Designing a minibinder for a DUF721 domain-containing protein

The target is a DUF721 domain-containing protein from the bacterial candidate phyla.

Target sequence, possibly one domain of the protein: MDSIKDLLLAKNLDEPTEIAALKSFCLDKYKFEAKIKITNDSITLFVPSGILATELRMQQKTITSRCQLTKKLHVRIG

Starting binder sequence: SSEEEEALRLSDDEVMAMFDELKPNIVADVKKIMKEKGLSIKEAFAENFKKMKAHAKKTGNMKMLRMASDKFKDKTYKKVKAAIEADS

Computed backbone of the complex, before any changes:
């Protein structure tokens, strides 16, 4: 049990804080595991449905503030 | 909450402006339903509208709930239909 938890935590330690926060937000509020692509200038969040894409685009200001995003957020279906 | 208060303060024109901004996403969703289920534009729009309402209720998205209310159904349908037919 603890060794599995330690492996998961070690995996997360290499991830940028804002990406981890964004994944946690999507899982907690919308119950999906986000796939994220990051570049120097932007973050692209991949969602499993068009309704979630619409929802997250409506929520972009909230997501940016709560996840402390420093890059522009793009939402795509994929 | 302040999100609920903001959604209640939106005028009808503001709700429709929000819809117009989101229209490309909604059109894509309706087209996907038409293709996957073999439904007409009207039938696929109605299914997507129902899904949007259900999602808005589940997540507490009051702006989406207003946009997906029966008050705006005919106006948004006409815009989605016109966009899909223009693509044909």
């Amino acid at each position: 049990m603890d060794s599995i938890k330690d492996l998961l935590l070690a995996k997360n330690l290499d991830e940028p804080t804002e990406i981890a926060a964004l994944k946690s937000f999507c899982l907690d509020k919308y119950k999906f595991e986000a796939k994220i692509k990051i570049t120097n200038d932007s973050i692209t969040l991949f969602v499993p449905s068009g309704i979630l894409a619409t929802e997250l685009r409506m929520q972009q200001k909230t997501i940016t503030s709560r996840c402390q995003l420093t890059k522009k957020l793009h939402v795509r279906i994929g | 909450s302040s999100e609920e208060e903001e959604a209640l303060r939106l005028s009808d024109d503001e709700v429709m402006a929000m819809f117009d901004e989101l229209k490309p996403n909604i059109v894509a969703d309706v087209k996907k339903i038409m293709k996957e289920k073999g439904l007409s534009i009207k039938e696929a729009f109605a299914e997507n509208f129902k899904k949007m309402k259900a999602h808005a209720k589940k997540t507490g998205n009051m702006k989406m709930l207003r946009m997906a209310s029966d008050k705006f159904k005919d106006k948004t349908y006409k815009k989605v239909k016109a966009a899909i037919e223009a693509d044909s």

All structures and binding effects described here are computed, not measured.

Does Leu22Tyr/Lys63Arg make this binder stickier to the target? No, it is predicted to be less sticky. The substitutions lie in binder helices 2 and 4. Neither design can be placed reliably on the target, so contacts cannot explain the difference. The starting design remains the running best.

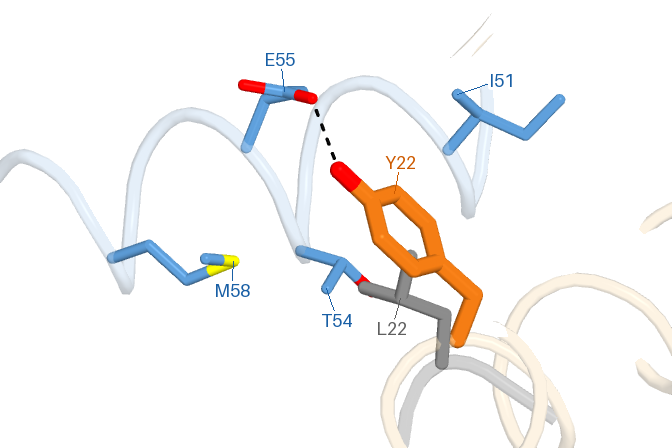
Leu22Tyr, with the old binder overlaid on the new pose, shows the old side chain in gray, the new in orange, and target Ile51, Thr54, Glu55 and Met58 in blue. Here and below, any dashes link polar atoms that lie close in one sampled model; the text goes by what most predictions agree on, which may be fewer bonds.

If Asn25Tyr were the only difference from the running best, would binding remain the same? No, predicted binding increases greatly. The previously unplaced binder gains a defined pose, with Tyr25 in helix 2 lying against target Gly50, Ala53, Arg57, Val75 and Ile77 and hydrogen bonding to the Val75 backbone. The ring probably covers a largely nonpolar patch that asparagine cannot fill, while the hydroxyl holds it in place. This variant becomes the running best.

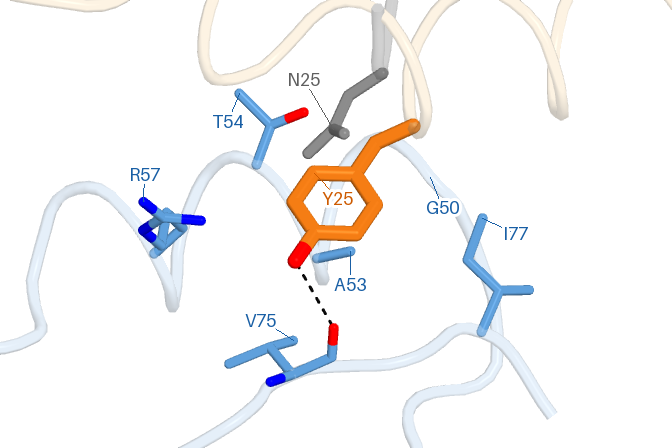
Asn25Tyr is shown with target Gly50, Ala53, Arg57, Val75 and Ile77.

How does the Tyr25Gln variant fare compared with the running best? It is predicted to fare worse. Glutamine still meets target Gly50 and Ala53 and hydrogen bonds to Arg57, but no longer reaches Val75 or Ile77. Binder Glu21 loses its salt bridge to target Arg57, and binder Asp29 its hydrogen bonds to the target backbone at Gly50 and Ile51. New packing between binder Lys51 and target Ile51 apparently cannot make up for these losses.

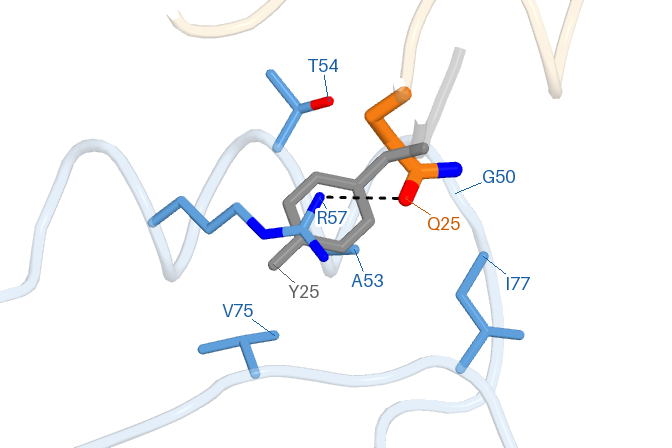
Tyr25Gln is shown with target Gly50, Ala53, Arg57, Val75 and Ile77.

Would the Tyr25Trp/Asn48Leu variant bind better or worse than the running best? Worse, by prediction. Of the tyrosine's target partners, tryptophan keeps only Arg57. Binder Leu48 in helix 3 rests against target Ile51, which asparagine only grazed, and binder Lys51 joins it there, but the polar links from binder Glu21 and Asp29 disappear. A bulkier ring without the hydroxyl may fit poorly, though the effects of the two substitutions cannot be separated.

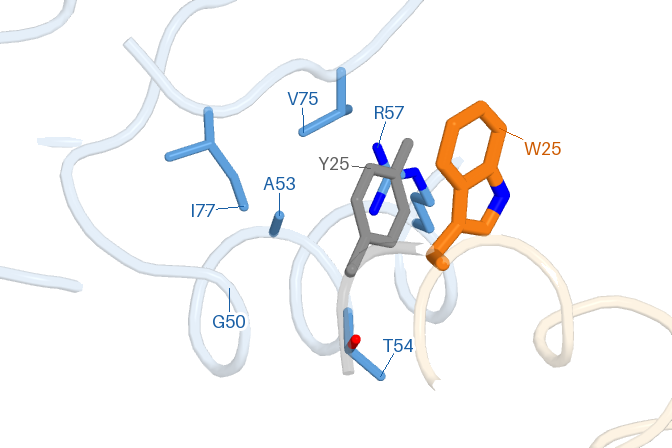
Tyr25Trp is shown with target Gly50, Ala53, Arg57, Val75 and Ile77.

How does Tyr25Gln/Thr59Asp affect the thermodynamic favorability of binding? The computed favorability falls sharply, and the pose becomes uncertain. Tyr25Gln is unfavorable alone, and the larger drop suggests that Thr59Asp adds harm. Binder Thr59 in helix 3 brushes target Glu55, so an aspartate there may bring like charges together.

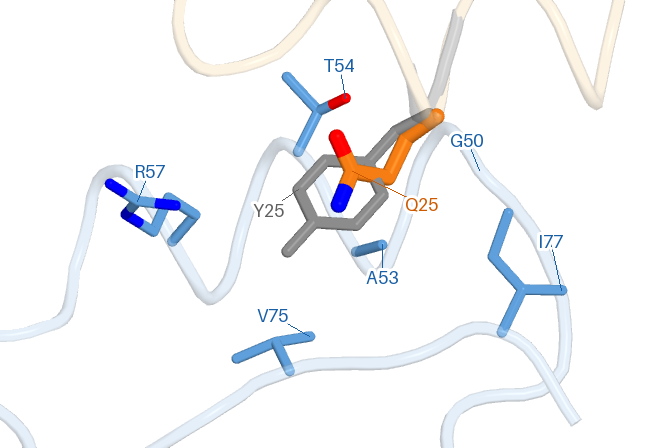
Tyr25Gln is overlaid on the earlier pose, beside target Gly50, Ala53, Arg57, Val75 and Ile77.

Does His55Val/Lys63Trp make the binder stickier? No, it is modelled as far less sticky. In the running best, His55 in helix 3 packs against target Ile51 and hydrogen bonds to target Glu55, while binder Lys63 lies against target Met58. The variant has no dependable pose. Valine may be too short or tryptophan too bulky, but neither can be singled out.

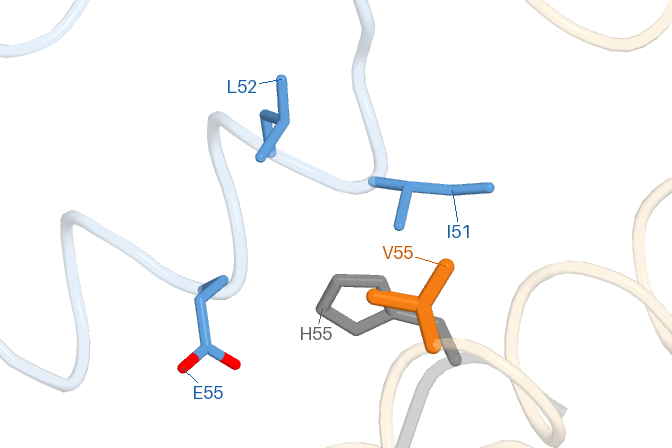
His55Val is shown with target Ile51, Leu52 and Glu55.

If only His55Trp/Met67Val set a variant apart from the running best, would binding stay the same? No, it is expected to decrease greatly. The pair replaces the histidine beside target Ile51 and Glu55 and shortens a helix 4 methionine that reaches target Met58. Crowding by tryptophan and lost reach with valine are both plausible, but the new placement is too uncertain to tell.

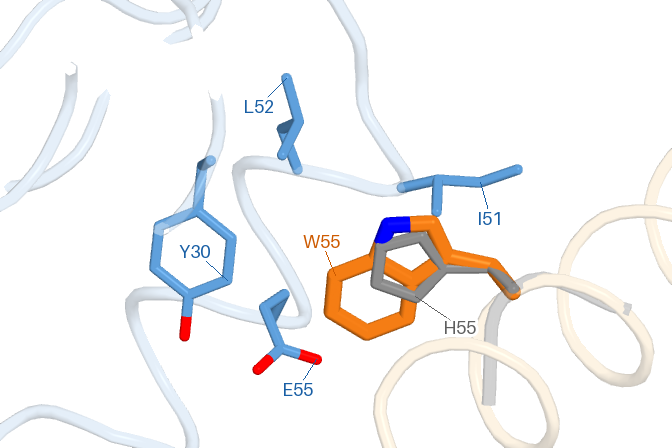
His55Trp is overlaid on the earlier pose, beside target Tyr30, Ile51, Leu52 and Glu55.

How does the Ala28Gly/Met64Ala variant fare? Far worse than the running best, in the prediction. Binder Met64 in helix 4 spans target Thr54, Glu55 and Met58, whereas binder Ala28 only skims target Ile77. With both replaced, no clear pose emerges. Alanine probably gives up the methionine's packing, and flexible glycine may also loosen helix 2.

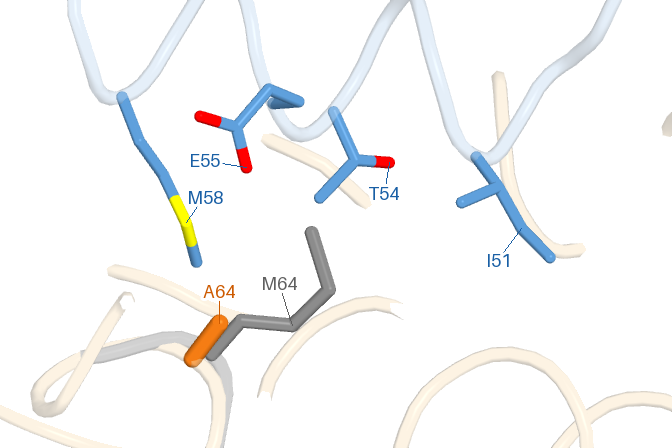
Met64Ala is overlaid on the earlier pose, beside target Ile51, Thr54, Glu55 and Met58.

Would the Met18Val variant bind better or worse than the running best? It is predicted to bind far worse. Binder Met18 in helix 2 contacts target Met58, and this substitution alone leaves the pose unresolved. Valine is short and branches near the backbone, so it may both miss that partner and suit the helix less well.

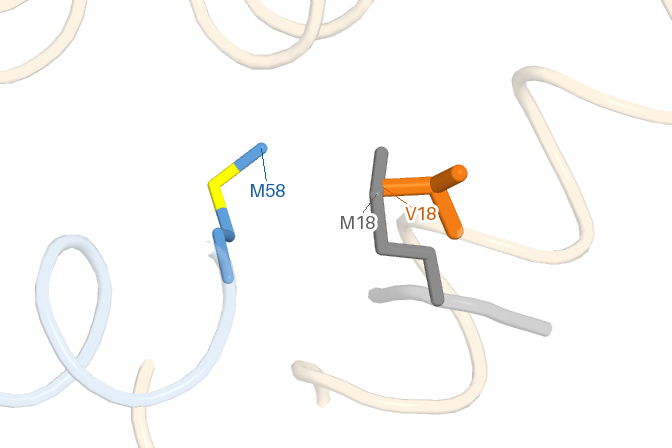
Met18Val is shown with target Met58.

What does Leu22Tyr/Asp29Asn do to the favorability of binding? It goes down in the computation. Binder Leu22 touches target Thr54, Arg57 and Met58, while tyrosine keeps only Met58. Further along helix 2, Asn29 retains the contacts with target Gly50 but trades the hydrogen bond to the Ile51 backbone for one to Thr54. Binder Met18, Glu21 and Tyr25 lose their links to target Met58, Arg57 and Gly50, respectively, while binder Lys51 gains target Ile51 and binder Thr59 gains target Tyr30. Helix 2 seems to sit less snugly, through either substitution or both.

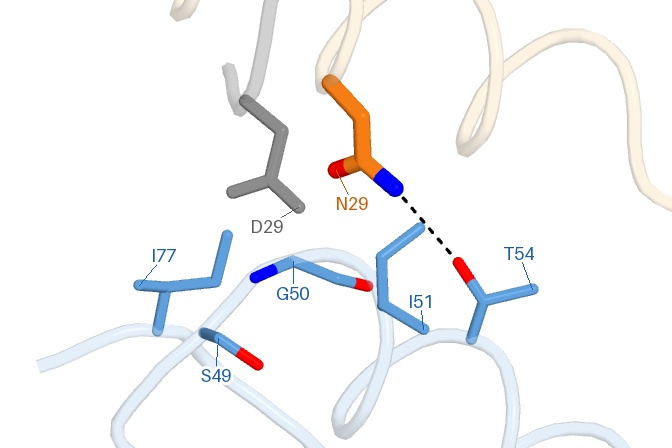
Asp29Asn is shown with target Ser49, Gly50, Ile51, Thr54 and Ile77.

Is the binder stickier with Glu21Phe/Ala28Met? No, it is predicted to be much less sticky. These helix 2 substitutions remove the charge that pairs with target Arg57 and enlarge a side chain close to target Ile77. Lost attraction or crowding could be responsible, but there is no trustworthy pose to show which.

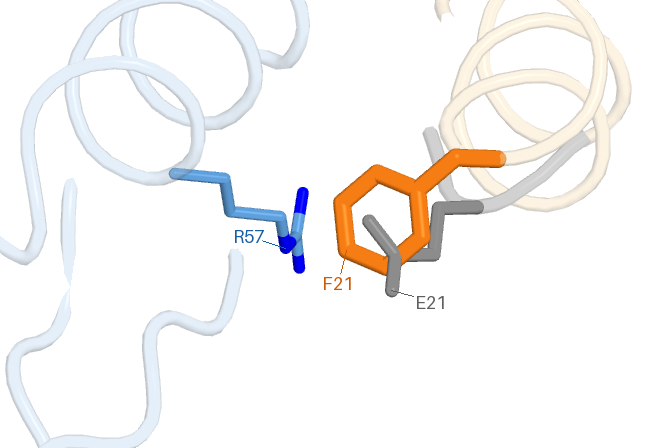
Glu21Phe is shown with target Arg57.

If His55Phe were the only change to the running best, would binding remain the same? No, computed binding increases greatly. Phenylalanine keeps the contact with target Ile51, adds Leu52, and packs against Glu55 in place of the histidine's hydrogen bond. Binder Asn61 loses its packing against target Glu55. A nonpolar ring of moderate size probably suits the target's isoleucine and leucine well enough to outweigh these losses. The new running best carries Asn25Tyr/His55Phe.

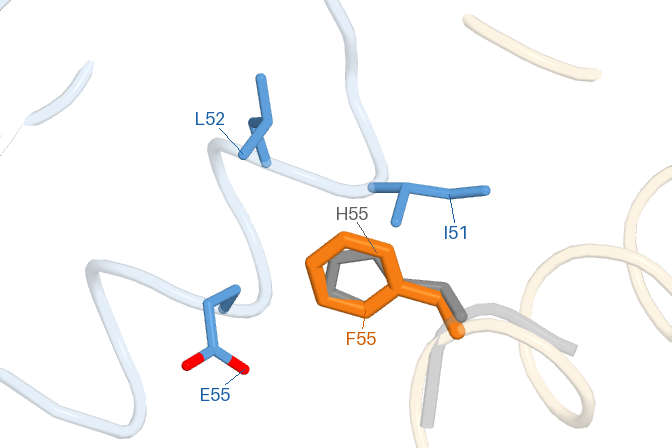
His55Phe is shown with target Ile51, Leu52 and Glu55.

How does the Leu8Glu variant fare beside the running best? About equally, by prediction. Neither side chain at this helix 1 position makes lasting contact with the target, which probably explains why the added charge matters little. The substitution is not kept.

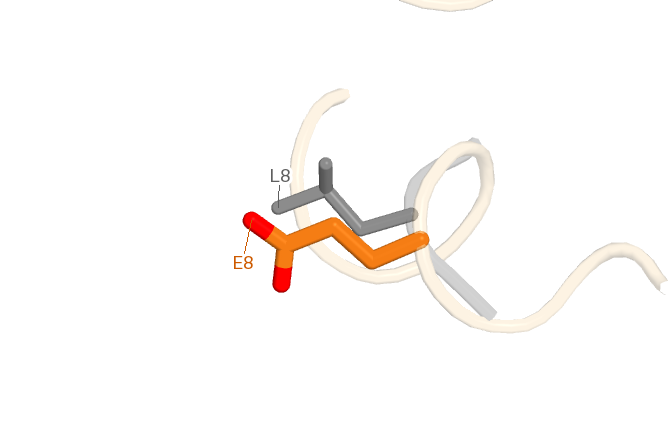
Leu8Glu is shown with no target residue near enough to draw.

Would the Lys51Leu variant bind better or worse? Neither, as predicted binding is about the same. Both side chains in binder helix 3 only graze target Ile51, so the more hydrophobic one seems to gain little packing. The running best keeps lysine.

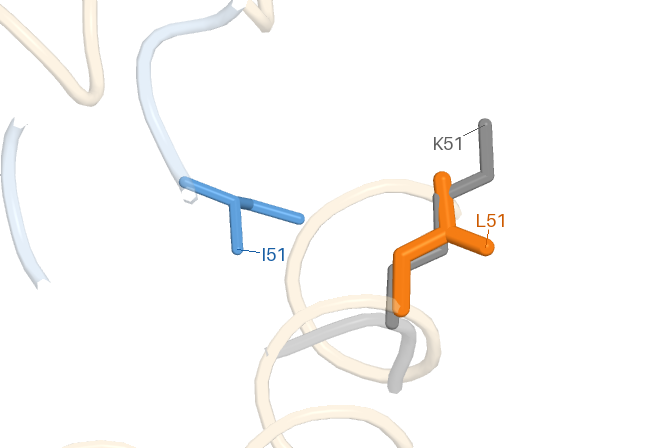
Binder Lys51Leu is shown with target Ile51.

How is the favorability of binding affected by Pro24Glu? It is computed to be about unchanged. Neither residue at this helix 2 position steadily touches the target. The salt bridge from binder Glu21 to target Arg57 disappears, suggesting that it is dispensable in this design. Proline stays in the running best.

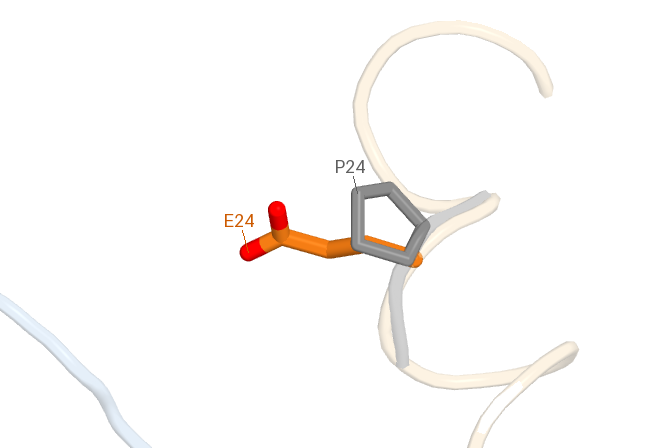
Pro24Glu is shown with no target residue near enough to draw.

Does Leu22Met/Thr59Val make the binder stickier? Yes, it is predicted to be stickier. Binder Met22 meets target Thr54, Arg57 and Met58, just as leucine does. Binder Val59 keeps the threonine's faint contact with target Glu55 and also brushes target Tyr30. Flexible methionine may fit more closely, or nonpolar valine may suit this edge, but such similar contacts do not explain the gain or assign it to either. Both substitutions are kept.

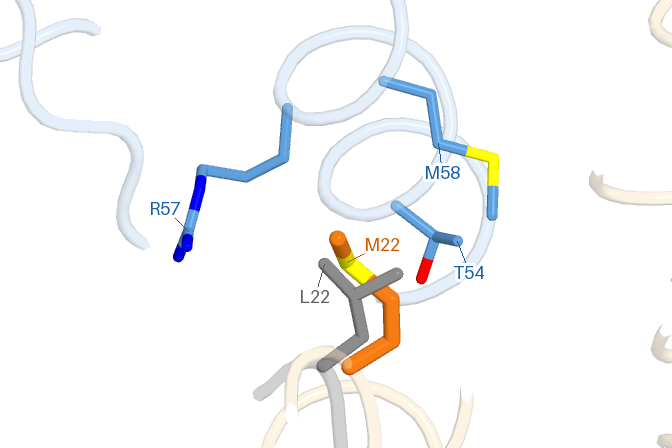
Leu22Met is shown with target Thr54, Arg57 and Met58.

The best design overall carries Leu22Met/Asn25Tyr/His55Phe/Thr59Val. It has a confidently modelled interface and is predicted to bind far better than the starting design.

Final binder sequence: SSEEEEALRLSDDEVMAMFDEMKPYIVADVKKIMKEKGLSIKEAFAENFKKMKAFAKKVGNMKMLRMASDKFKDKTYKKVKAAIEADS

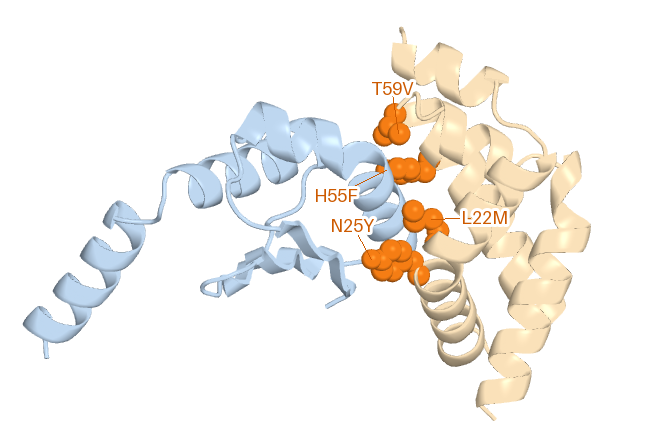
The final complex shows the target in pale blue, the binder in pale orange, and the side chains that differ from the start as orange spheres.

Against this target, the predictions favor two aromatic anchors on the binder. Tyr25 covers target Gly50, Ala53, Arg57 and Ile77, hydrogen bonding to Arg57 and the Val75 backbone. Phe55 lies against target Tyr30, Ile51, Leu52 and Glu55. They also favor long, flexible side chains around target Met58, supplied by binder Met18, Met22, Lys63, Met64 and Met67, although only Met18 is tested alone. Polar groups complete the modelled interface: binder Asp29 bonds to the target backbone at Gly50 and Ile51, binder Asn61 bonds to target Glu55, and binder Glu21 forms an apparently optional salt bridge with target Arg57.

The predictions argue against glutamine at binder position 25, valine at 18 and probably aspartate at 59. Judged only in pairs, and so less certain, are the warnings against shortening Met64 or Met67, replacing Ala28 or Asp29, placing aromatic rings at 21, 22 or 63, and using tryptophan at 25 or either tryptophan or valine at 55. The substitutions tried at binder positions 8, 24 and 51, which have little or no target contact, leave predicted binding about the same.